Client: The target is a DUF4864 domain-containing protein from Alphaproteobacteria.

Target sequence: MRVFLLTLVVVFAATSAKADNSLPETETAAIRTVIQDQLDAFNRDDGVRAFSHASPDIQGIFQTVEVFMTMVRSGYQPVYRSARHEFGQLHVVDGEPIQEVYVTGQDGMAALAVYTMQQQPDGTWKINGCSLYPVPDVSV

Starting binder: EKIYPFPFFFFFAKAGKEDPREFAELLLEELEEMREELGVDDSIVETARELLDEILENSEGKDKKEVYQELLEVYFEQMGKLWEKYYEKKEQ

Modelled complex:
């Protein structure tokens, strides 16, 4: 506990023995493909494709591709211009998957991007939220 | 307790469903939680509070969606500044 600077969230996730939940691997792969495709789209400035991965609720908030791209660029630079990423754990909270993605921006800035996913009626996955957190200071 | 210190899922799921003042309060709460997580002084969040208050004070006659976008623009801009300050400190 004292050695974990991410004490509240990570410790509980780690100490909930095998409460790690879970989706079939095919759904996990589909989620990760959506996130990877959006990261690639940001790097190409393909706003139409990047926005297409946002859930209907997110699309309603931002309304246009231009507004969406501007705000991601302003607040989410390592996601907007990622050099590399590694998928972390996937958790299911209240029926919604949360996918951890360790991103390193093209300028070298590292962050933990936490994606909340929403399954559509046709079974496809959309991004319903993304937040950045500092990466824990541990040897990788 | 929490899986993550910031309830980002709550923020996005609630947008467009709350009145603009409640939405602004959620945005400020999220900025403050991130400020604490990043270990940055409170100046950026205090500026955000002033900017959000100005938007709300000048919101009469505006469409609700327009007000939400103005509030979000402040949020994303100030969030970016929090991260910028965090990374600047790490480079020193």

Consultant: Every structure and outcome here is computed, and none has been confirmed by experiment.

Client: Would you keep the binder mutant Ile3Asn+Tyr87Phe or drop it?

Consultant: Either way; predicted binding hardly shifts, so the parent sequence stays. Loop position 3 has no lasting contact in either form. In helix 4, Phe87 loses tyrosine's hydrogen bond to the target's Ala110 backbone but rests against Ala110 and Met109 in a shifted pose. The ring may matter more than its hydroxyl.

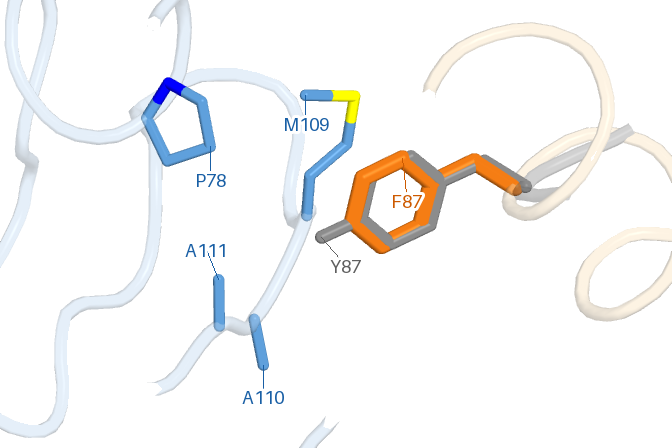
Tyr87Phe, with the old side chain gray, the new one orange, and target residues including Met109 and Ala110 blue. Each close-up shows one of several predicted models, with close polar atoms joined by dashes; a bond that most other predictions lack is treated as absent in the text.

Client: What's Glu37Lys+Trp83Arg likely to do to binding?

Consultant: Likely diminish it severely, and no reliable pose emerges. In the parent sequence, Glu37 in helix 2 touches the target's Pro134, while Trp83 in helix 4 covers its Ala111, Leu132, Tyr133 and Pro134. Positive charges probably suit this largely nonpolar patch poorly, though neither mutation can be blamed alone.

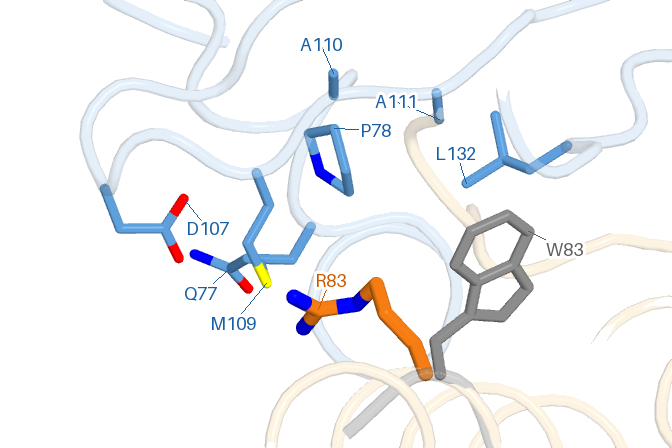
Trp83Arg laid onto the parent's pose, near target Ala111 and Leu132.

Client: With Lys2Tyr, does the binder become less sticky toward the target?

Consultant: No, it's predicted to be about equally sticky. Lys2, in the opening loop, has no steady partner. Tyrosine reaches the target's Glu100 as the pose shifts, but an extra contact need not bring a gain.

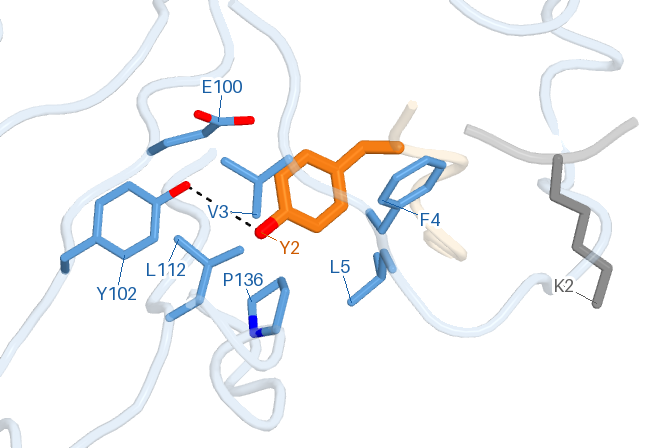
Lys2Tyr near target Glu100, with the old binder laid onto the new pose.

Client: Briefly: Tyr86Leu and binding?

Consultant: Impairs it greatly, by prediction. Tyr86 in helix 4 lies against the target's Pro134, and leucine loses that contact. The binder shifts, making new contacts elsewhere but losing its Gln69 hydrogen bond to the target's Phe62 backbone. Aromatic faces stack well on proline, which may be what leucine lacks.

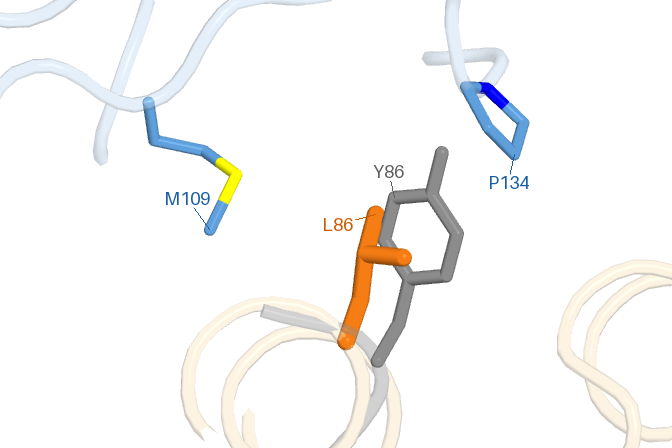
Tyr86Leu beside target Met109 and Pro134.

Client: Would you keep Phe9Leu+Phe12Pro?

Consultant: Either way; modelled binding is about level, so we leave it. Both sit in helix 1. Position 9 trades a faint touch on the target's Thr116 for contact with Ile98, while position 12 keeps the target's Ile58 but loses Phe62. The pose moves, and binder Gln69 loses its hydrogen bond. Gains and losses may cancel.

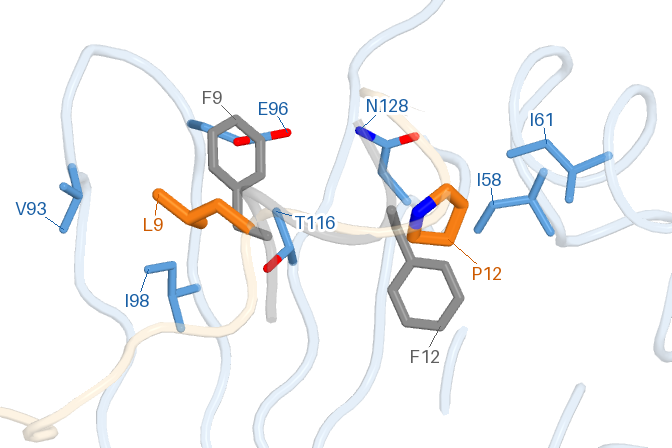
Phe9Leu+Phe12Pro among target Ile58, Ile98 and Thr116.

Client: What's Phe76Ile likely to do?

Consultant: Likely diminish binding. From helix 4, Phe76 nestles among the target's Phe62, Met71 and Tyr76. Isoleucine loses the tyrosine, and in the shifted pose binder Leu72 leaves that methionine. A shorter, branched side chain seems unable to span the site.

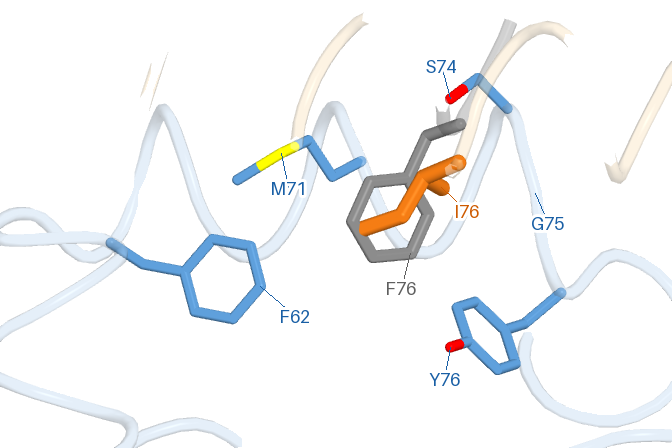
Phe76Ile with target Phe62, Met71 and Tyr76.

Client: Does Glu37Met make the binder less sticky?

Consultant: No, it's predicted to become stickier, and this mutant becomes the parent sequence. Glutamate touches only the target's Pro134; methionine adds Tyr133 as the pose adjusts. An uncharged, greasy chain plausibly suits those two rings better than a carboxylate.

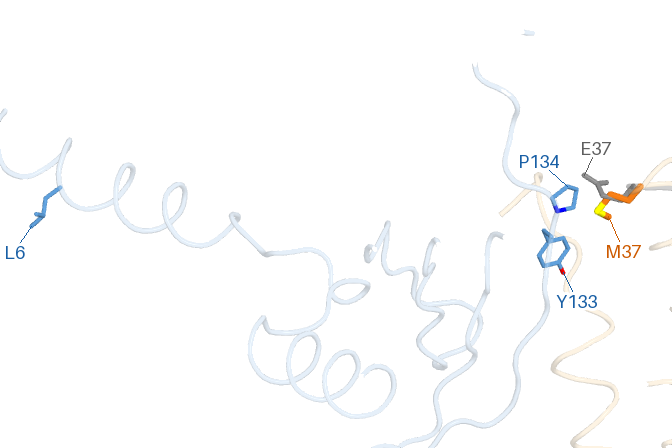
Glu37Met beside target Tyr133 and Pro134.

Client: Briefly: Ala13Ser and binding?

Consultant: No real effect is predicted. Ala13 in helix 1 only grazes the target's Ile61 and Asn128, and serine holds no steady contact, so there seems little to lose.

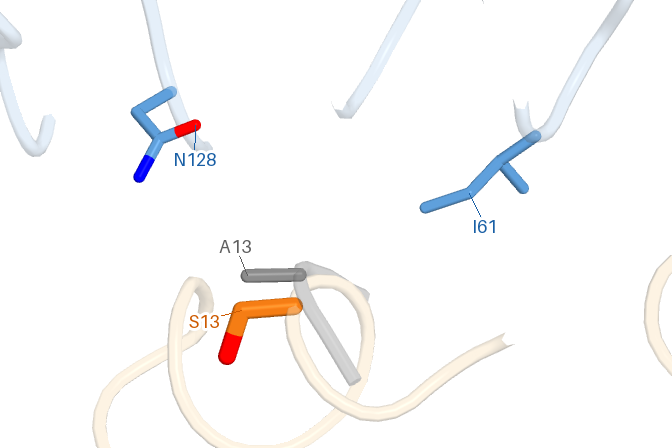
Ala13Ser near target Ile61 and Asn128.

Client: Keep or drop Phe76Met?

Consultant: Drop it; predicted binding suffers. Methionine retains the target's Met71 and Tyr76 but misses Phe62. Like isoleucine, it reaches only two of the ring's three partners, suggesting that hydrophobicity alone isn't enough.

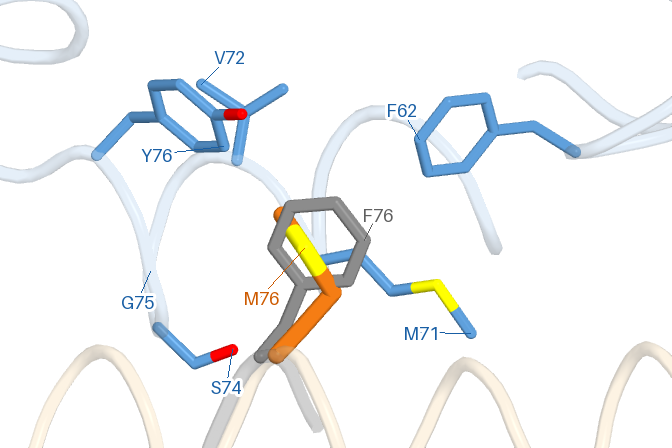
Phe76Met among target Phe62, Met71 and Tyr76.

Client: What's Glu73Met+Met79Gln likely to do to binding?

Consultant: Likely enhance it, giving a new parent sequence. Both are in helix 4. Glu73 merely brushes the target's Met71, whereas methionine settles against it and Thr70. At 79, glutamine turns a marginal contact with the target's Gly75 into a hydrogen bond to its backbone. Either change could be responsible, or both.

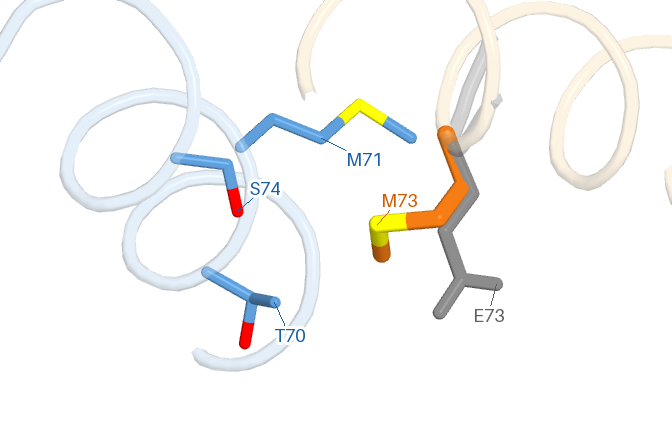
Glu73Met beside target Thr70 and Met71.

Client: With Trp83Phe+Lys90Arg, does the binder become less sticky?

Consultant: Yes, less sticky in the prediction. Phe83 keeps the target's Leu132, Tyr133 and Pro134 but loses Ala111. Near the end of helix 4, arginine gives up lysine's faint touch on the target's Val135. The smaller ring is the likelier cause, though it isn't tested alone.

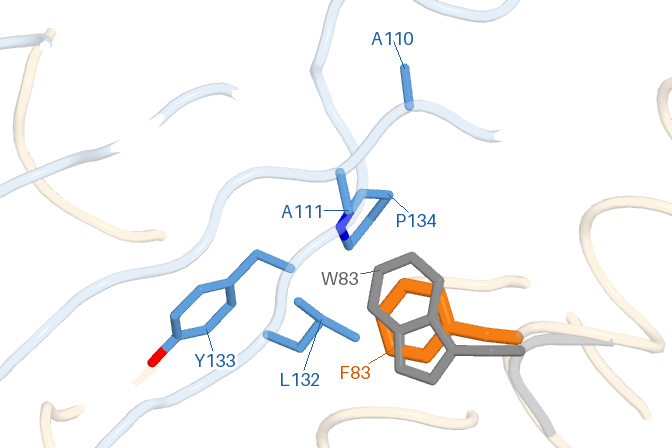
Trp83Phe with target Ala111, Leu132, Tyr133 and Pro134.

Client: Briefly: Leu38Lys+Phe76Tyr?

Consultant: Impairs predicted binding sharply. Lys38 in helix 2 still touches the target's Pro134, but binder Met37 loses that contact as the pose shifts. The new tyrosine keeps only the target's Phe62, losing Met71 and the target's own Tyr76. Both mutations add polarity at nonpolar contacts, so either might be costly.

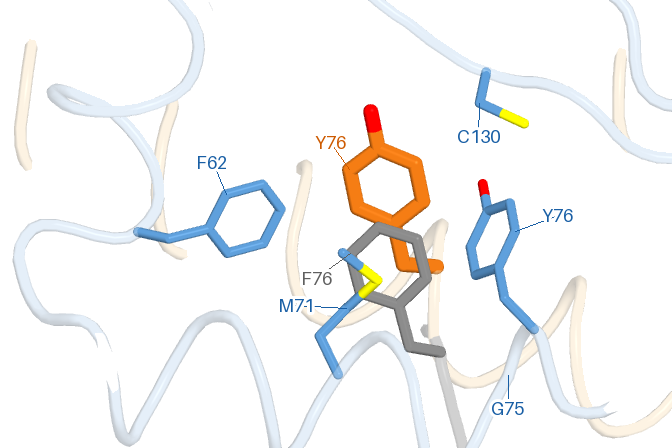
Phe76Tyr among target Phe62, Met71 and Tyr76.

Client: Would you keep Phe76Met on the current parent sequence?

Consultant: Drop it; modelled binding suffers here too. Methionine again holds the target's Met71 and Tyr76 without Phe62. The binder's Met73 and Gln79 apparently can't make up for the missing ring.

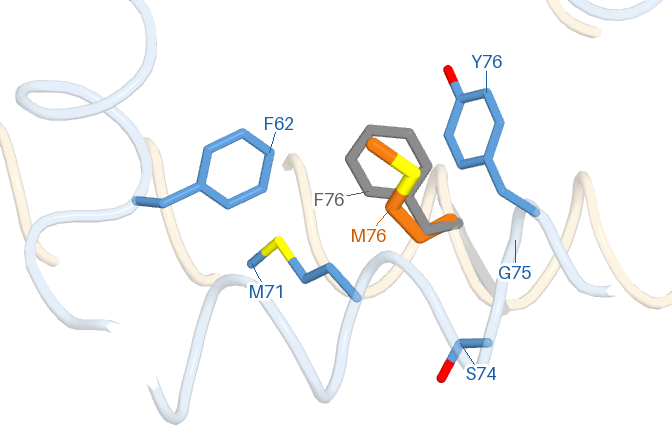
Phe76Met with target Phe62, Met71 and Tyr76.

Client: What's Met73Glu+Tyr86Ile likely to do?

Consultant: Likely diminish binding drastically, with no trustworthy pose to inspect. The mutations remove the side chains that meet the target's Thr70 and Met71, and its Pro134. Earlier parents dock with Glu73, and Tyr86Leu alone fares very poorly, so I suspect position 86 more.

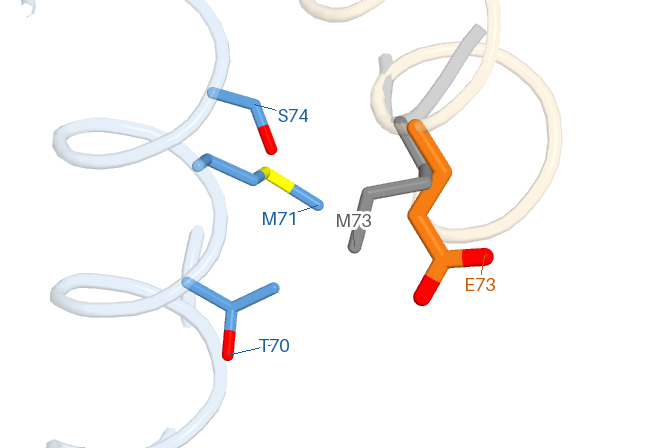
Met73Glu near target Thr70, Met71 and Ser74.

Client: Does Phe12Pro+Tyr68Lys make the binder less sticky?

Consultant: No, stickier by prediction, so it becomes the parent sequence. Phe12 by now only skims the target's Ile58 and Ile61, while proline meets Asn128. Position 68 in helix 4 has no steady contact before or after. Elsewhere, binder Met73 gains the target's Phe62 and Val67, and binder Gln69 hydrogen-bonds to the target's Ile61 backbone. The benefit may be indirect, and neither mutation can claim it alone.

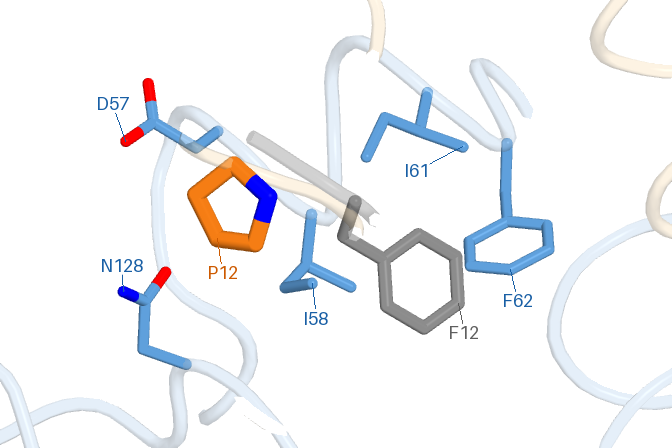
Phe12Pro near target Ile58, Ile61 and Asn128.

Client: Briefly: Ala13Ser+Phe23Leu and binding?

Consultant: Essentially no predicted effect. Neither position 13 nor position 23, in helix 2, steadily contacts the target before or after, which probably explains the tolerance.

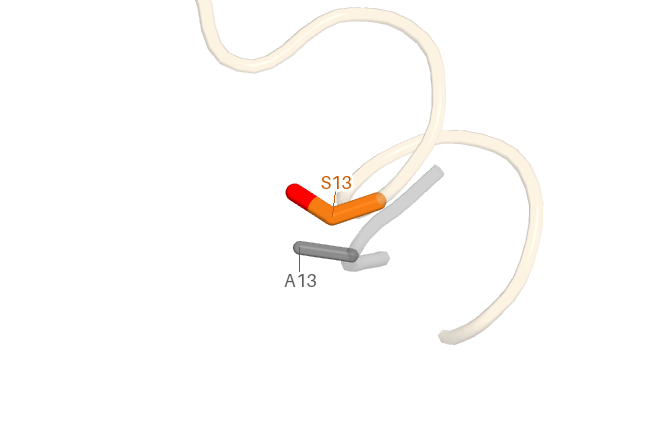
Ala13Ser, with no target residue close enough to draw.

Client: Keep or drop Gln79Leu?

Consultant: Drop it; computed binding suffers. Leucine touches the target's Tyr76 but cannot make glutamine's hydrogen bond to the Gly75 backbone. The pose shifts, and binder Met73 and Gln69 lose their newly gained contacts. That polar link may help hold helix 4 in place.

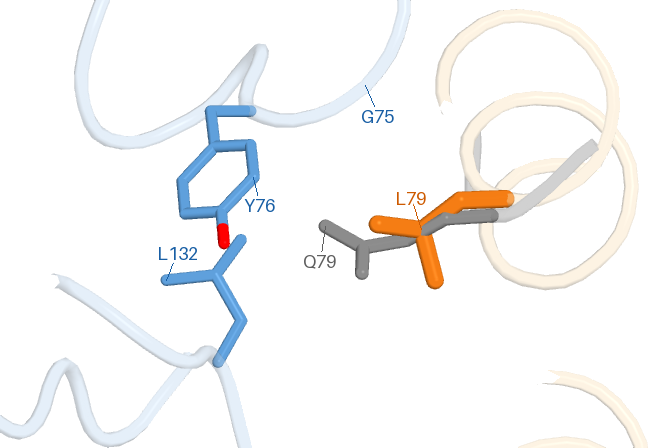
Gln79Leu beside target Gly75 and Tyr76.

Client: What's Ala15Ile likely to do to binding?

Consultant: Likely next to nothing. Ala15 in helix 1 touches the target's Ile61, and the bulkier isoleucine has no stable partner, so that contact looks dispensable.

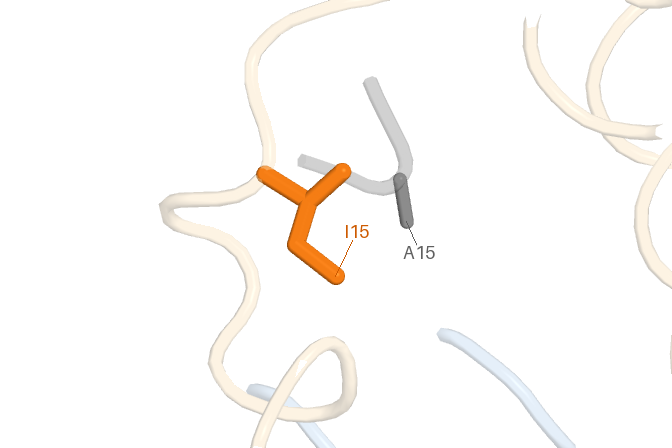
Ala15Ile, with the old binder laid onto the new pose and no target residue close enough to draw.

Client: With Met37Leu, does the binder become less sticky?

Consultant: No, about equally sticky in the model, so Met37 stays. Leucine meets the same target residues, Tyr133 and Pro134, suggesting that this spot wants a nonpolar side chain rather than methionine specifically.

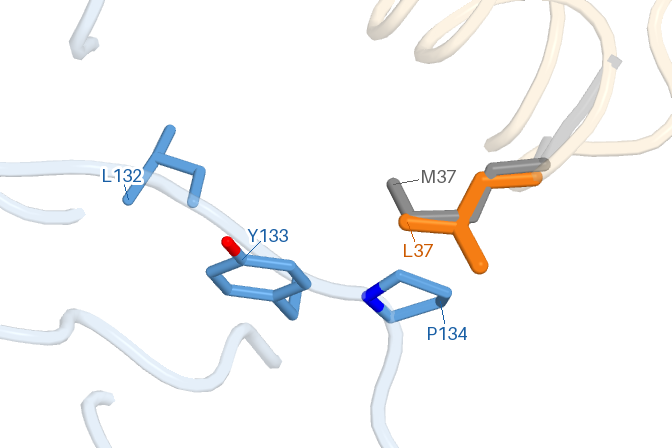
Met37Leu beside target Tyr133 and Pro134.

Client: Which design comes out best overall?

Consultant: The one carrying Phe12Pro+Glu37Met+Tyr68Lys+Glu73Met+Met79Gln. It is predicted to bind far better than the starting binder, with a confidently modelled interface.

Final sequence: EKIYPFPFFFFPAKAGKEDPREFAELLLEELEEMREMLGVDDSIVETARELLDEILENSEGKDKKEVKQELLMVYFEQQGKLWEKYYEKKEQ

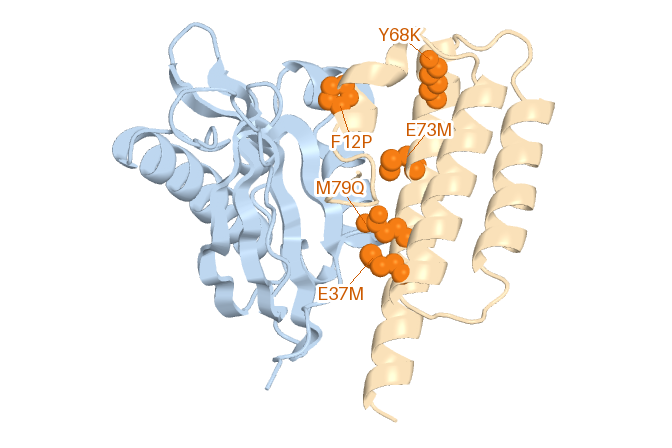
The final complex, with the target pale blue, the binder pale orange, and side chains that differ from the start as orange spheres.

Client: So what does this target want from a binder?

Consultant: The predictions favor covering two largely nonpolar patches, mostly from helix 4. For the target's stretch from Leu132 to Pro134, they favor large aromatics, Trp83 and Tyr86, supported from helix 2 by Leu38 and by methionine or leucine at 37. Binder position 87 seems to accept tyrosine or phenylalanine against the target's Met109 and Ala110.

For the patch around the target's Phe62, Met71 and Tyr76, they favor phenylalanine at binder position 76, probably helped by Met73. Beside these, the binder's Gln69 and Gln79 supply hydrogen bonds to the target's backbone. The opening loop and helix 1 add contacts, but the positions tried there are more forgiving.

The predictions argue against replacing the rings at binder positions 76 and 86 with aliphatic side chains, or exchanging Gln79 for leucine. On the less certain evidence of paired mutations, also avoid shrinking Trp83, adding a hydroxyl at 76, or placing positive charges against the target's Pro134 patch.